# Shaping a minibinder against primosomal replication protein N

The target is primosomal replication protein N from Candidatus Kinetoplastibacterium, a member of a bacterial protein family that helps restart stalled DNA replication. The site spans a short helix, neighbouring strands and loops, and the C-terminal tail.

Target sequence: MNVLNLSAMIISRNTIRYNHAGVPILEITLKSFSKVIEAGIERDVNLLINSIVVGDLTNVINKIPNDKEFCVSGFIALKYRNSMSLRFHLQRIINLSD

The binder is a helical protein of 89 residues that faces this site with its first and third helices.

Starting binder sequence: SEDEITEAVDEIINKGLARFMRAKARADKEEMRRILRRMYRRARKMKLSKRAKRSIRELIRIMAEVAVEAGVSKAELEADEAAEEAAEQ

Co-folded model of the target and the binder:
């Protein structure tokens, strides 16, 4: 199973581009902040993750303002075969936060 | 609850997204408007908290912005939303 749910906001976004099949692609950077308990100790966790949206969802995600927190689901993969870099593949909107 | 909102977003927004985007690709403005109005109506009729309904309506408004860019009348979309909100009382 490779499923990541995040509460995040968009801190940067590229212009929507299209692959050779005409499928829209949106590349964004997501910022997530959470508090977690690890070994009995509360810690603040900051996450910046390069993300990609492919297909129908691109136009909807692109309309979410940068200052708006929202919840999404997707999967994590390496950016390239031999990369240490990760990419989050955003597949679904869970919710918009107030 | 979070599960309640997630299920409603899936049922109303995520399941309708492919149909909405196909209508946009065909420049079928009336179908885009019908889909959005159906989404508002379903959000009204579902047994959800007021907070959940606000969140879902905000998502529908984002999709309505996509429709306006494709040529659907903003005034008609706003009238459709207002009619569904008034029916909630």
């Amino acid at each position: 199973m490779n499923v990541l749910n995040l509460s995040a906001m968009i801190i940067s976004r590229n212009t929507i581009r299209y692959n050779h099949a005409g499928v829209p692609i949106l590349e964004i950077t997501l910022k997530s902040f959470s508090k977690v308990i690890e070994a009995g100790i509360e810690r603040d966790v900051n996450l910046l993750i390069n993300s990609i949206v492919v297909g129908d969802l691109t136009n909807v995600i692109n309309k979410i303002p940068n200052d708006k927190e929202f919840c999404v689901s997707g999967f994590i993969a390496l950016k390239y075969r031999n990369s240490m870099s990760l990419r989050f593949h955003l597949q679904r909107i869970i919710n918009l936060s107030d | 609850s979070e599960d309640e909102i997630t299920e409603a977003v899936d049922e109303i927004i995520n399941k309708g997204l492919a149909r909405f985007m196909r209508a946009k690709a065909r420049a079928d403005k009336e179908e885009m408007r019908r889909i959005l109005r159906r989404m508002y109506r379903r959000a009204r009729k579902m047994k959800l908290s007021k907070r959940a309904k606000r969140s879902i309506r905000e998502l529908i408004r984002i999709m309505a912005e996509v429709a306006v860019e494709a040529g659907v009348s903003k005034a008609e979309l706003e009238a459709d939303e207002a009619a569904e909100e008034a029916a909630e009382q």

Nothing here is measured in a lab: both the structures and the effects of the edits are computational predictions. Each step edits the best design so far, called the parent sequence, and is compared with it. Edits always refer to the binder.

## Step 1: A43V + I62P

Problem: What follows from a valine in helix 2 and a proline in helix 3?

Solution: A43V + I62P scores below the parent sequence and is dropped. Binder Ala43 has no steady target contact, whereas Ile62 rests against target Val60 and Lys63. The variant cannot be placed reliably on the target. Proline lacks the backbone NH that a helix needs, making it the likelier cause, though the edits are not separated.

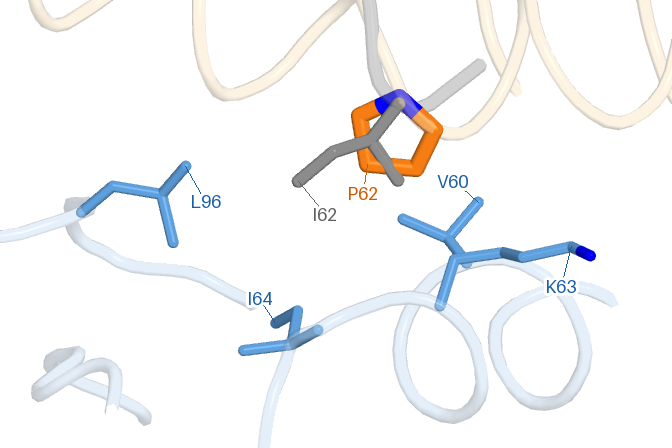
I62P overlaid on the parent pose, with the old side chain gray, the new one orange, and target Val60, Lys63, Ile64 and Leu96 blue. The close-ups each come from a single predicted structure, whose polar contacts are dashed; only those that persist from model to model count as bonds in the text.

## Step 2: I5M

Problem: Does it matter if a branched isoleucine in helix 1 becomes a flexible methionine?

Solution: I5M scores about level with the parent sequence, which stays in place. Either side chain lies against target Asn95, so this contact seems to tolerate both shapes.

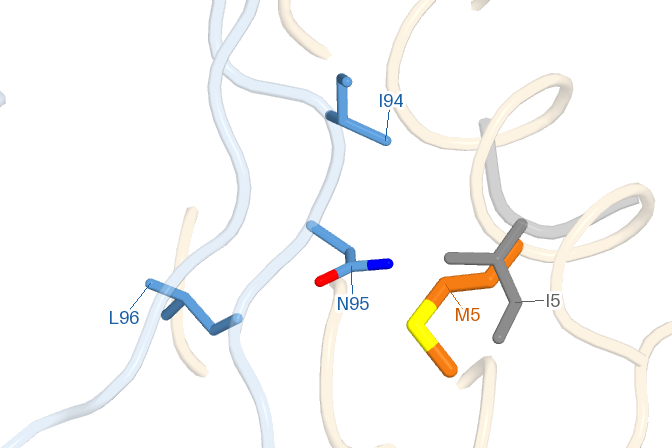
I5M beside target Ile94, Asn95 and Leu96.

## Step 3: L59V

Problem: What does shortening a leucine in helix 3 do?

Solution: L59V gives a poorer predicted binder and is discarded. Binder Leu59 meets target Ile93 and Leu96, and with valine the binding arrangement becomes uncertain. Valine may fall short of these hydrophobic partners, and it is also less suited to a helix.

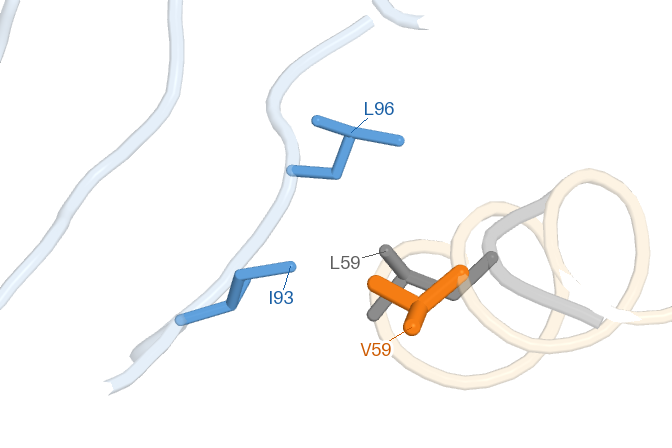
L59V near target Ile93 and Leu96.

## Step 4: L17A + I62W

Problem: How does a smaller side chain on helix 1 combine with a larger one on helix 3?

Solution: With L17A + I62W the modelled interaction gets stronger, and both edits are carried forward. Binder Leu17 touches target Asp56 and Leu57, while alanine keeps only Asp56. At binder position 62, isoleucine covers target Val60 and Lys63, but tryptophan spreads across Lys63, Ile64, Pro65 and Leu96.

Elsewhere, binder Val9, Ser55 and Val66 gain packing against target Ile93, Leu96 and Lys63, respectively. A broad indole plausibly suits the target's proline ring and the hydrocarbon stretch of its lysine, although either edit could contribute.

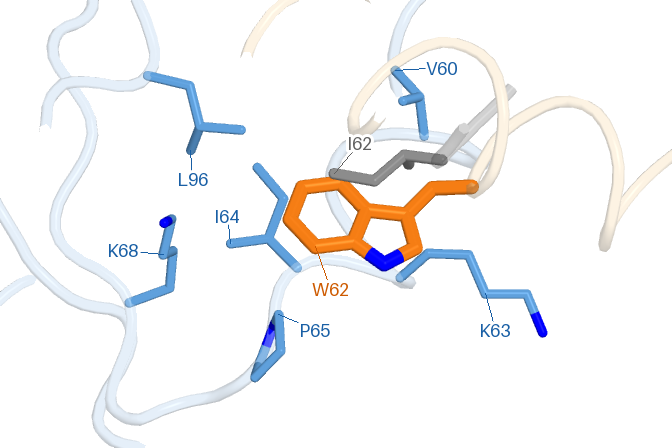
I62W among target Val60, Lys63, Ile64, Pro65, Lys68 and Leu96.

## Step 5: V9A + M21Q

Problem: What happens when one hydrophobic residue of helix 1 shrinks and another turns polar?

Solution: V9A + M21Q is expected to reduce affinity sharply and is not kept. In the parent sequence, Val9 lies against target Ile93 and Ile94, and Met21 against target Asp56. No dependable complex emerges for the variant. Losing nonpolar surface at two separate points may loosen the helix's hold.

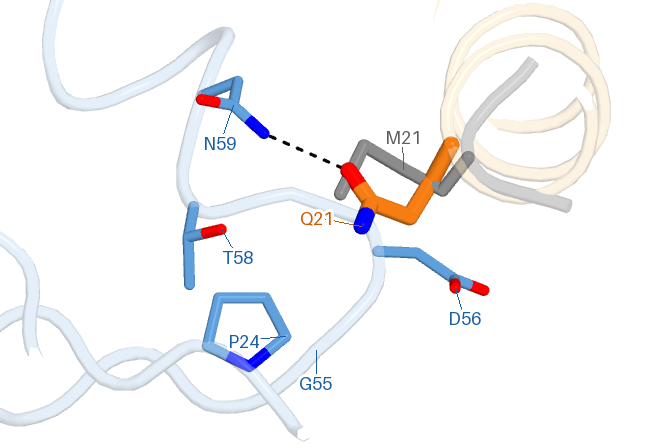
M21Q near target Pro24, Asp56, Thr58 and Asn59.

## Step 6: A17L + S55G + L59Y

Problem: What if leucine returns to helix 1 while helix 3 takes a glycine and a tyrosine?

Solution: A17L + S55G + L59Y scores far below the parent sequence and is set aside. Beforehand, binder Ala17 touches target Asp56, Ser55 meets target Leu96, and Leu59 meets target Ile93 and Leu96. Afterwards, the binder's placement is unresolved. Glycine may destabilize the helix, and tyrosine may bury an unpaired hydroxyl, but neither is tested alone.

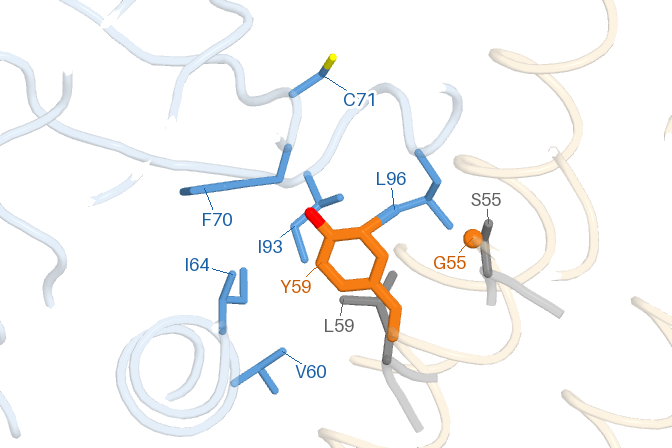
L59Y + S55G with target Val60, Ile64, Phe70, Cys71, Ile93 and Leu96.

## Step 7: T6N + S55T + L59F

Problem: How do two small polar swaps fare alongside a phenylalanine in helix 3?

Solution: T6N + S55T + L59F is a far better predicted binder and becomes the parent sequence. Where binder Leu59 reaches target Ile93 and Leu96, phenylalanine settles against Ile64, Phe70 and Ile93, a hydrophobic cluster that should suit an aromatic ring. Binder positions 6 and 55 give up packing against target Ile94 and Leu96, and now only graze Asn95.

Binder Glu2 gains hydrogen bonds to target Ser97, and binder Ile13 reaches target Ile93. Some contacts disappear, including the salt bridge from binder Asp10 to target Arg92. The ring is an appealing explanation, but the result belongs to all three edits.

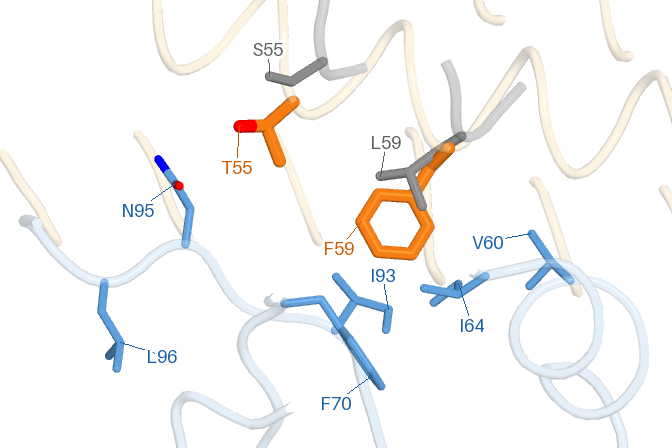
L59F + S55T with target Ile64, Phe70, Ile93, Asn95 and Leu96.

## Step 8: N6H

Problem: What does a histidine near the start of helix 1 change?

Solution: N6H makes the modelled interaction much weaker, so asparagine stays. Binder Asn6 only brushes target Asn95, while histidine presses against Ile94 and Asn95, and helix 3 gains packing too. However, binder Glu2 loses its hydrogen bonds to target Ser97, and binder Ile5 leaves target Asn95. The bulkier ring may disturb the fit along the target's tail, outweighing the added contacts.

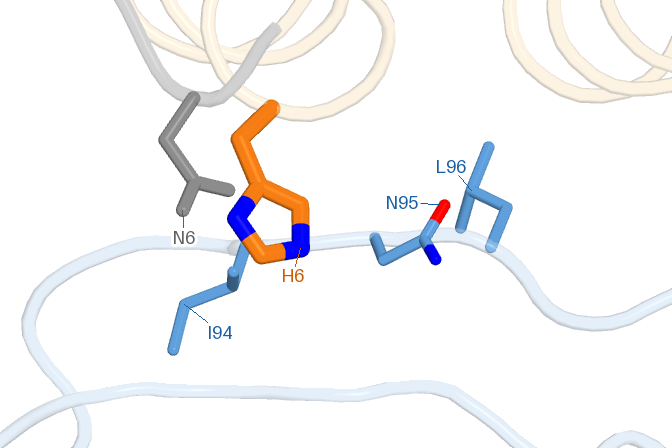
N6H beside target Ile94, Asn95 and Leu96.

## Step 9: W62P

Problem: How does proline compare with tryptophan in helix 3?

Solution: W62P is a much poorer predicted binder and is rejected. Binder Trp62 now covers target Lys63, Ile64, Pro65 and Lys68, and the proline variant finds no convincing position. It probably both removes that cover and distorts the helix, consistent with step 1.

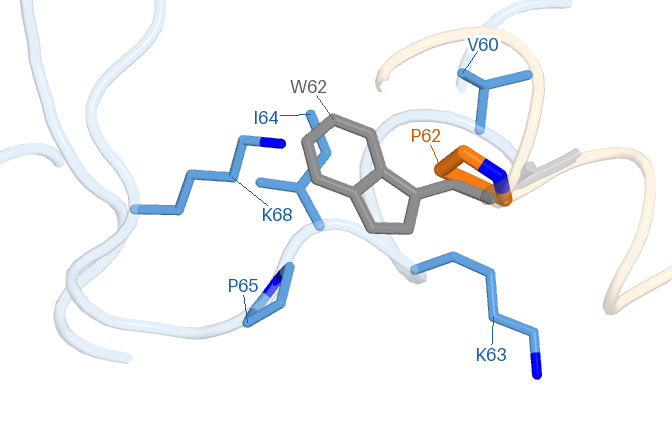
W62P facing target Lys63, Ile64, Pro65 and Lys68.

## Step 10: R41K + W62M + A75G

Problem: What about methionine at that position, together with edits in helices 2 and 4?

Solution: R41K + W62M + A75G scores far below the parent sequence and goes no further. Binder Arg41 and Ala75 make no lasting target contact, and the variant's docking is uncertain. Suspicion falls on removing the indole from target Lys63, Ile64, Pro65 and Lys68, though the other edits could affect the binder's fold.

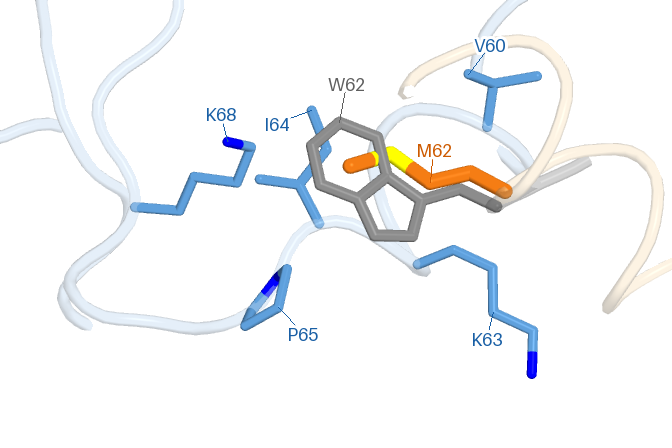
W62M near target Val60, Lys63, Ile64, Pro65 and Lys68.

## Step 11: I5S + R51K + E65Y

Problem: How does the design respond to three edits around the rim of the interface?

Solution: I5S + R51K + E65Y is expected to reduce affinity greatly, and none is retained. Binder Ile5 lies against target Asn95, Arg51 skims the target's last three residues, and Glu65 leans on target Lys63. The variant yields no trustworthy contacts to compare. Serine offers less packing surface, and tyrosine removes a negative charge beside a lysine, so either might matter.

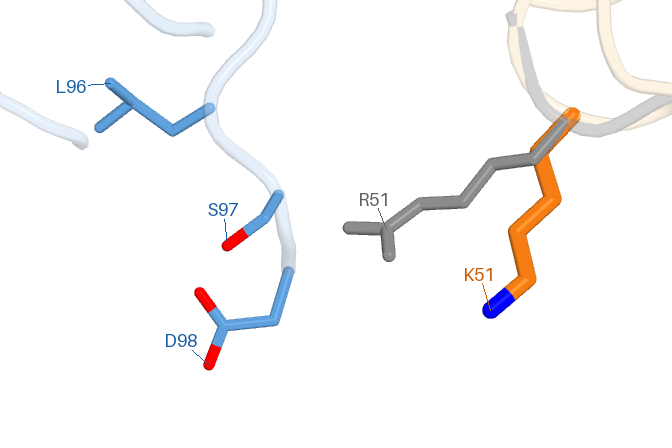
R51K superimposed on the parent pose, beside target Leu96, Ser97 and Asp98.

## Step 12: T55Y

Problem: What happens when a small threonine in helix 3 becomes tyrosine?

Solution: T55Y is expected to enhance affinity and joins the parent sequence. Threonine hardly reaches target Asn95. Tyrosine nestles against target Phe70, Ile93, Asn95 and Leu96, and hydrogen bonds to the backbone of Cys71 and Ile94. Its ring seems to fill a largely hydrophobic space while its hydroxyl finds polar partners.

Binder Arg51 also settles onto target Leu96. Binder Glu2 loses its bonds to target Ser97, which suggests that their loss alone may not explain step 8.

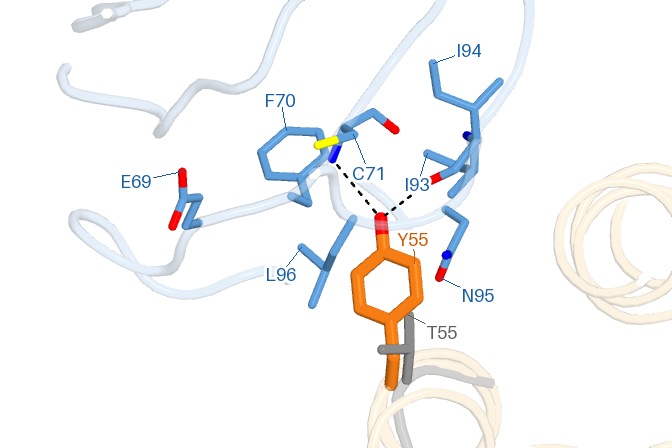
T55Y among target Phe70, Cys71, Ile93, Ile94, Asn95 and Leu96.

## Step 13: I5W + F59I

Problem: What if helix 1 gains an aromatic residue while helix 3 gives one up?

Solution: The modelled interaction gets far weaker with I5W + F59I, and the pair is dropped. In the parent sequence, Ile5 contacts target Asn95, and Phe59 contacts target Ile64, Phe70 and Ile93. The variant has no well-defined binding mode. Isoleucine may underfill that cluster, echoing valine in step 3, or tryptophan may crowd the tail.

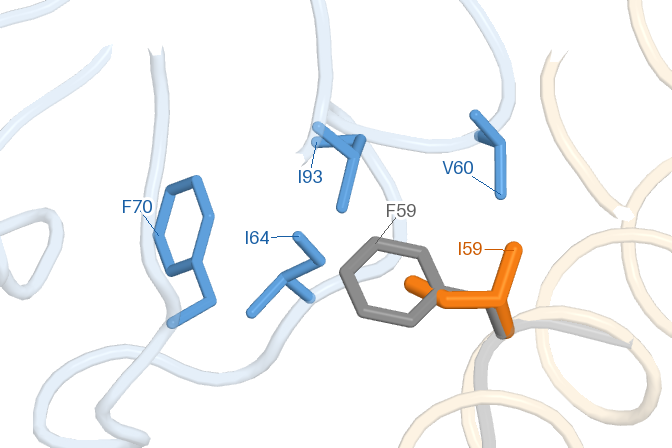
F59I laid onto the parent pose, with target Val60, Ile64, Phe70 and Ile93.

## Step 14: E7D + A17F + F59Y

Problem: How do a shorter acid and a new ring in helix 1 combine with an added hydroxyl in helix 3?

Solution: E7D + A17F + F59Y makes a far poorer predicted binder, leaving the parent sequence unchanged. Binder Glu7 has no stable target partner, Ala17 only grazes target Asp56 and Leu57, and Phe59 occupies the hydrophobic cluster. The new complex is too uncertain to read. Burying a hydroxyl there could be costly, but, as in step 6, binder position 17 grows at the same time.

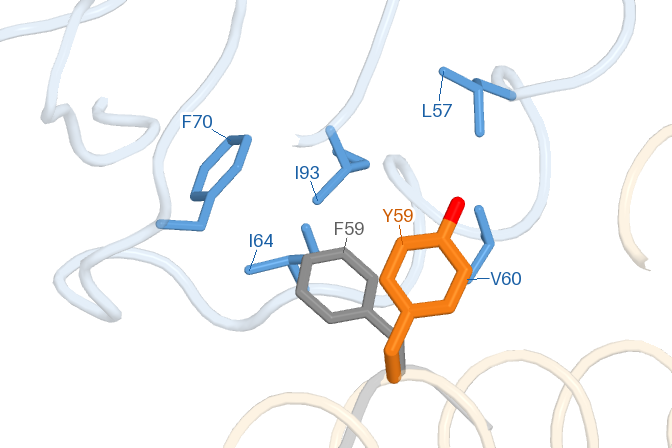
F59Y overlaid on the parent pose, near target Leu57, Val60, Ile64, Phe70 and Ile93.

## Step 15: Y55M + E65K

Problem: What do a methionine and a charge reversal do in helix 3?

Solution: Y55M + E65K scores far below the parent sequence and is discarded. No reliable placement is found. Methionine cannot reproduce the hydrogen bonds from binder Tyr55 to target Cys71 and Ile94, and replacing binder Glu65 puts a positive charge near target Lys63. Both are plausible costs.

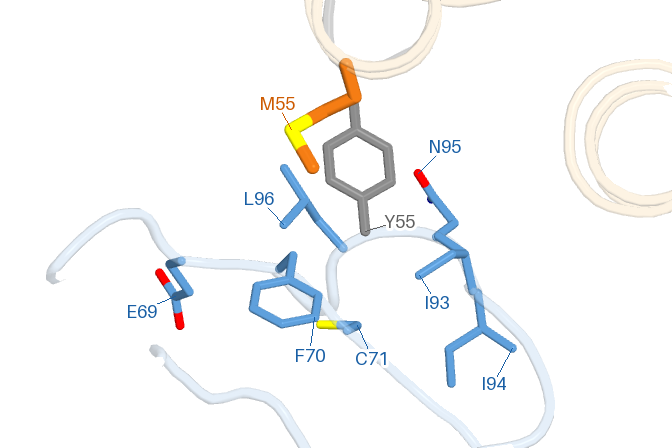
Y55M placed on the parent pose, with target Phe70, Cys71, Ile93, Ile94, Asn95 and Leu96.

## Step 16: W62M

Problem: What does the methionine from step 10 do by itself?

Solution: W62M alone is expected to reduce affinity substantially, so tryptophan remains. Methionine keeps contact with target Lys63 and Ile64 but misses Pro65 and Lys68, and binder Phe59 parts from target Phe70. The indole therefore appears to supply its own packing and also help seat the neighbouring ring.

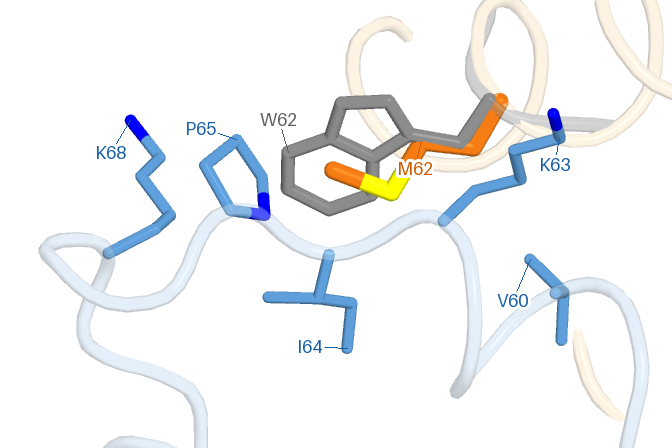
W62M with target Val60, Lys63, Ile64, Pro65 and Lys68.

## Step 17: A17L + F59L

Problem: What happens when two of the original leucines return?

Solution: With A17L + F59L the modelled interaction gets much weaker, and neither edit is kept. Binder Ala17 sits lightly by target Asp56 and Leu57, while Phe59 engages target Ile64, Phe70 and Ile93. The variant cannot be positioned with confidence. Since the starting design accommodates both leucines, their effect probably depends on the residues that have changed around them.

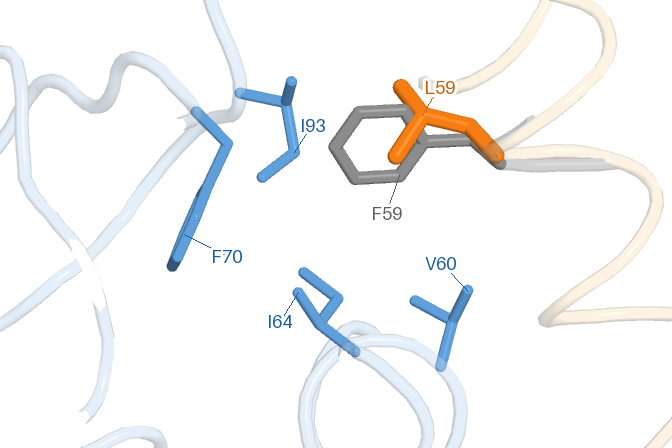
F59L superimposed on the parent pose, beside target Val60, Ile64, Phe70 and Ile93.

## The final design

The best design is the one from step 12, carrying T6N + L17A + S55Y + L59F + I62W relative to the start. It scores far above the starting design, and its interface is predicted with confidence.

Final binder sequence: SEDEINEAVDEIINKGAARFMRAKARADKEEMRRILRRMYRRARKMKLSKRAKRYIREFIRWMAEVAVEAGVSKAELEADEAAEEAAEQ

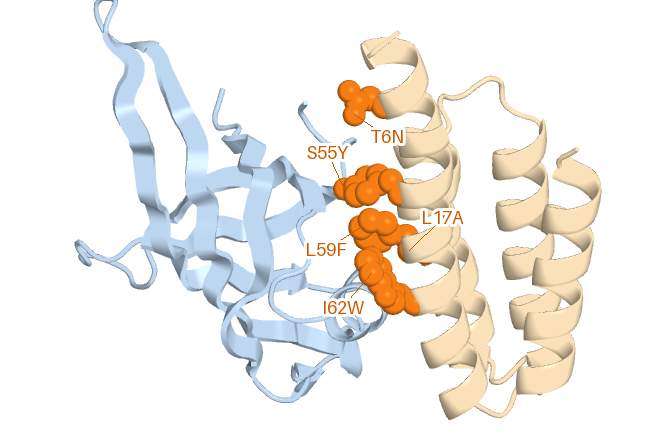
The whole final complex, with the target pale blue, the binder pale orange, and side chains that differ from the start as orange spheres.

## What this target wants

The predictions favor three aromatic residues along one face of binder helix 3. Position 55 suits tyrosine, which combines packing with hydrogen bonds to the backbone of target Cys71 and Ile94. Position 59 suits phenylalanine, against target Ile64, Phe70 and Ile93. Position 62 suits tryptophan, broad enough to span target Lys63, Ile64, Pro65 and Lys68. Single edits support the tyrosine and tryptophan, while the case for phenylalanine rests on combinations.

Acidic residues border these rings, with binder Glu58 pairing with target Lys68, and binder Glu65 and Glu69 meeting target Lys63. On binder helix 1, the nonpolar Ile5, Val9 and Ile13 follow the target from Ile93 to Asn95, and binder Asn6 and Asn14 hydrogen bond to that backbone. Binder Met21 covers target Asp56 and Asn59. A small residue at binder position 17 accompanies the best designs, though it is never tested alone.

The predictions argue against proline or methionine at binder position 62, valine at 59 and histidine at 6. With less certainty, they also discourage other replacements for the binder's Phe59, trimming the hydrophobic face of helix 1, and placing a positive charge beside target Lys63.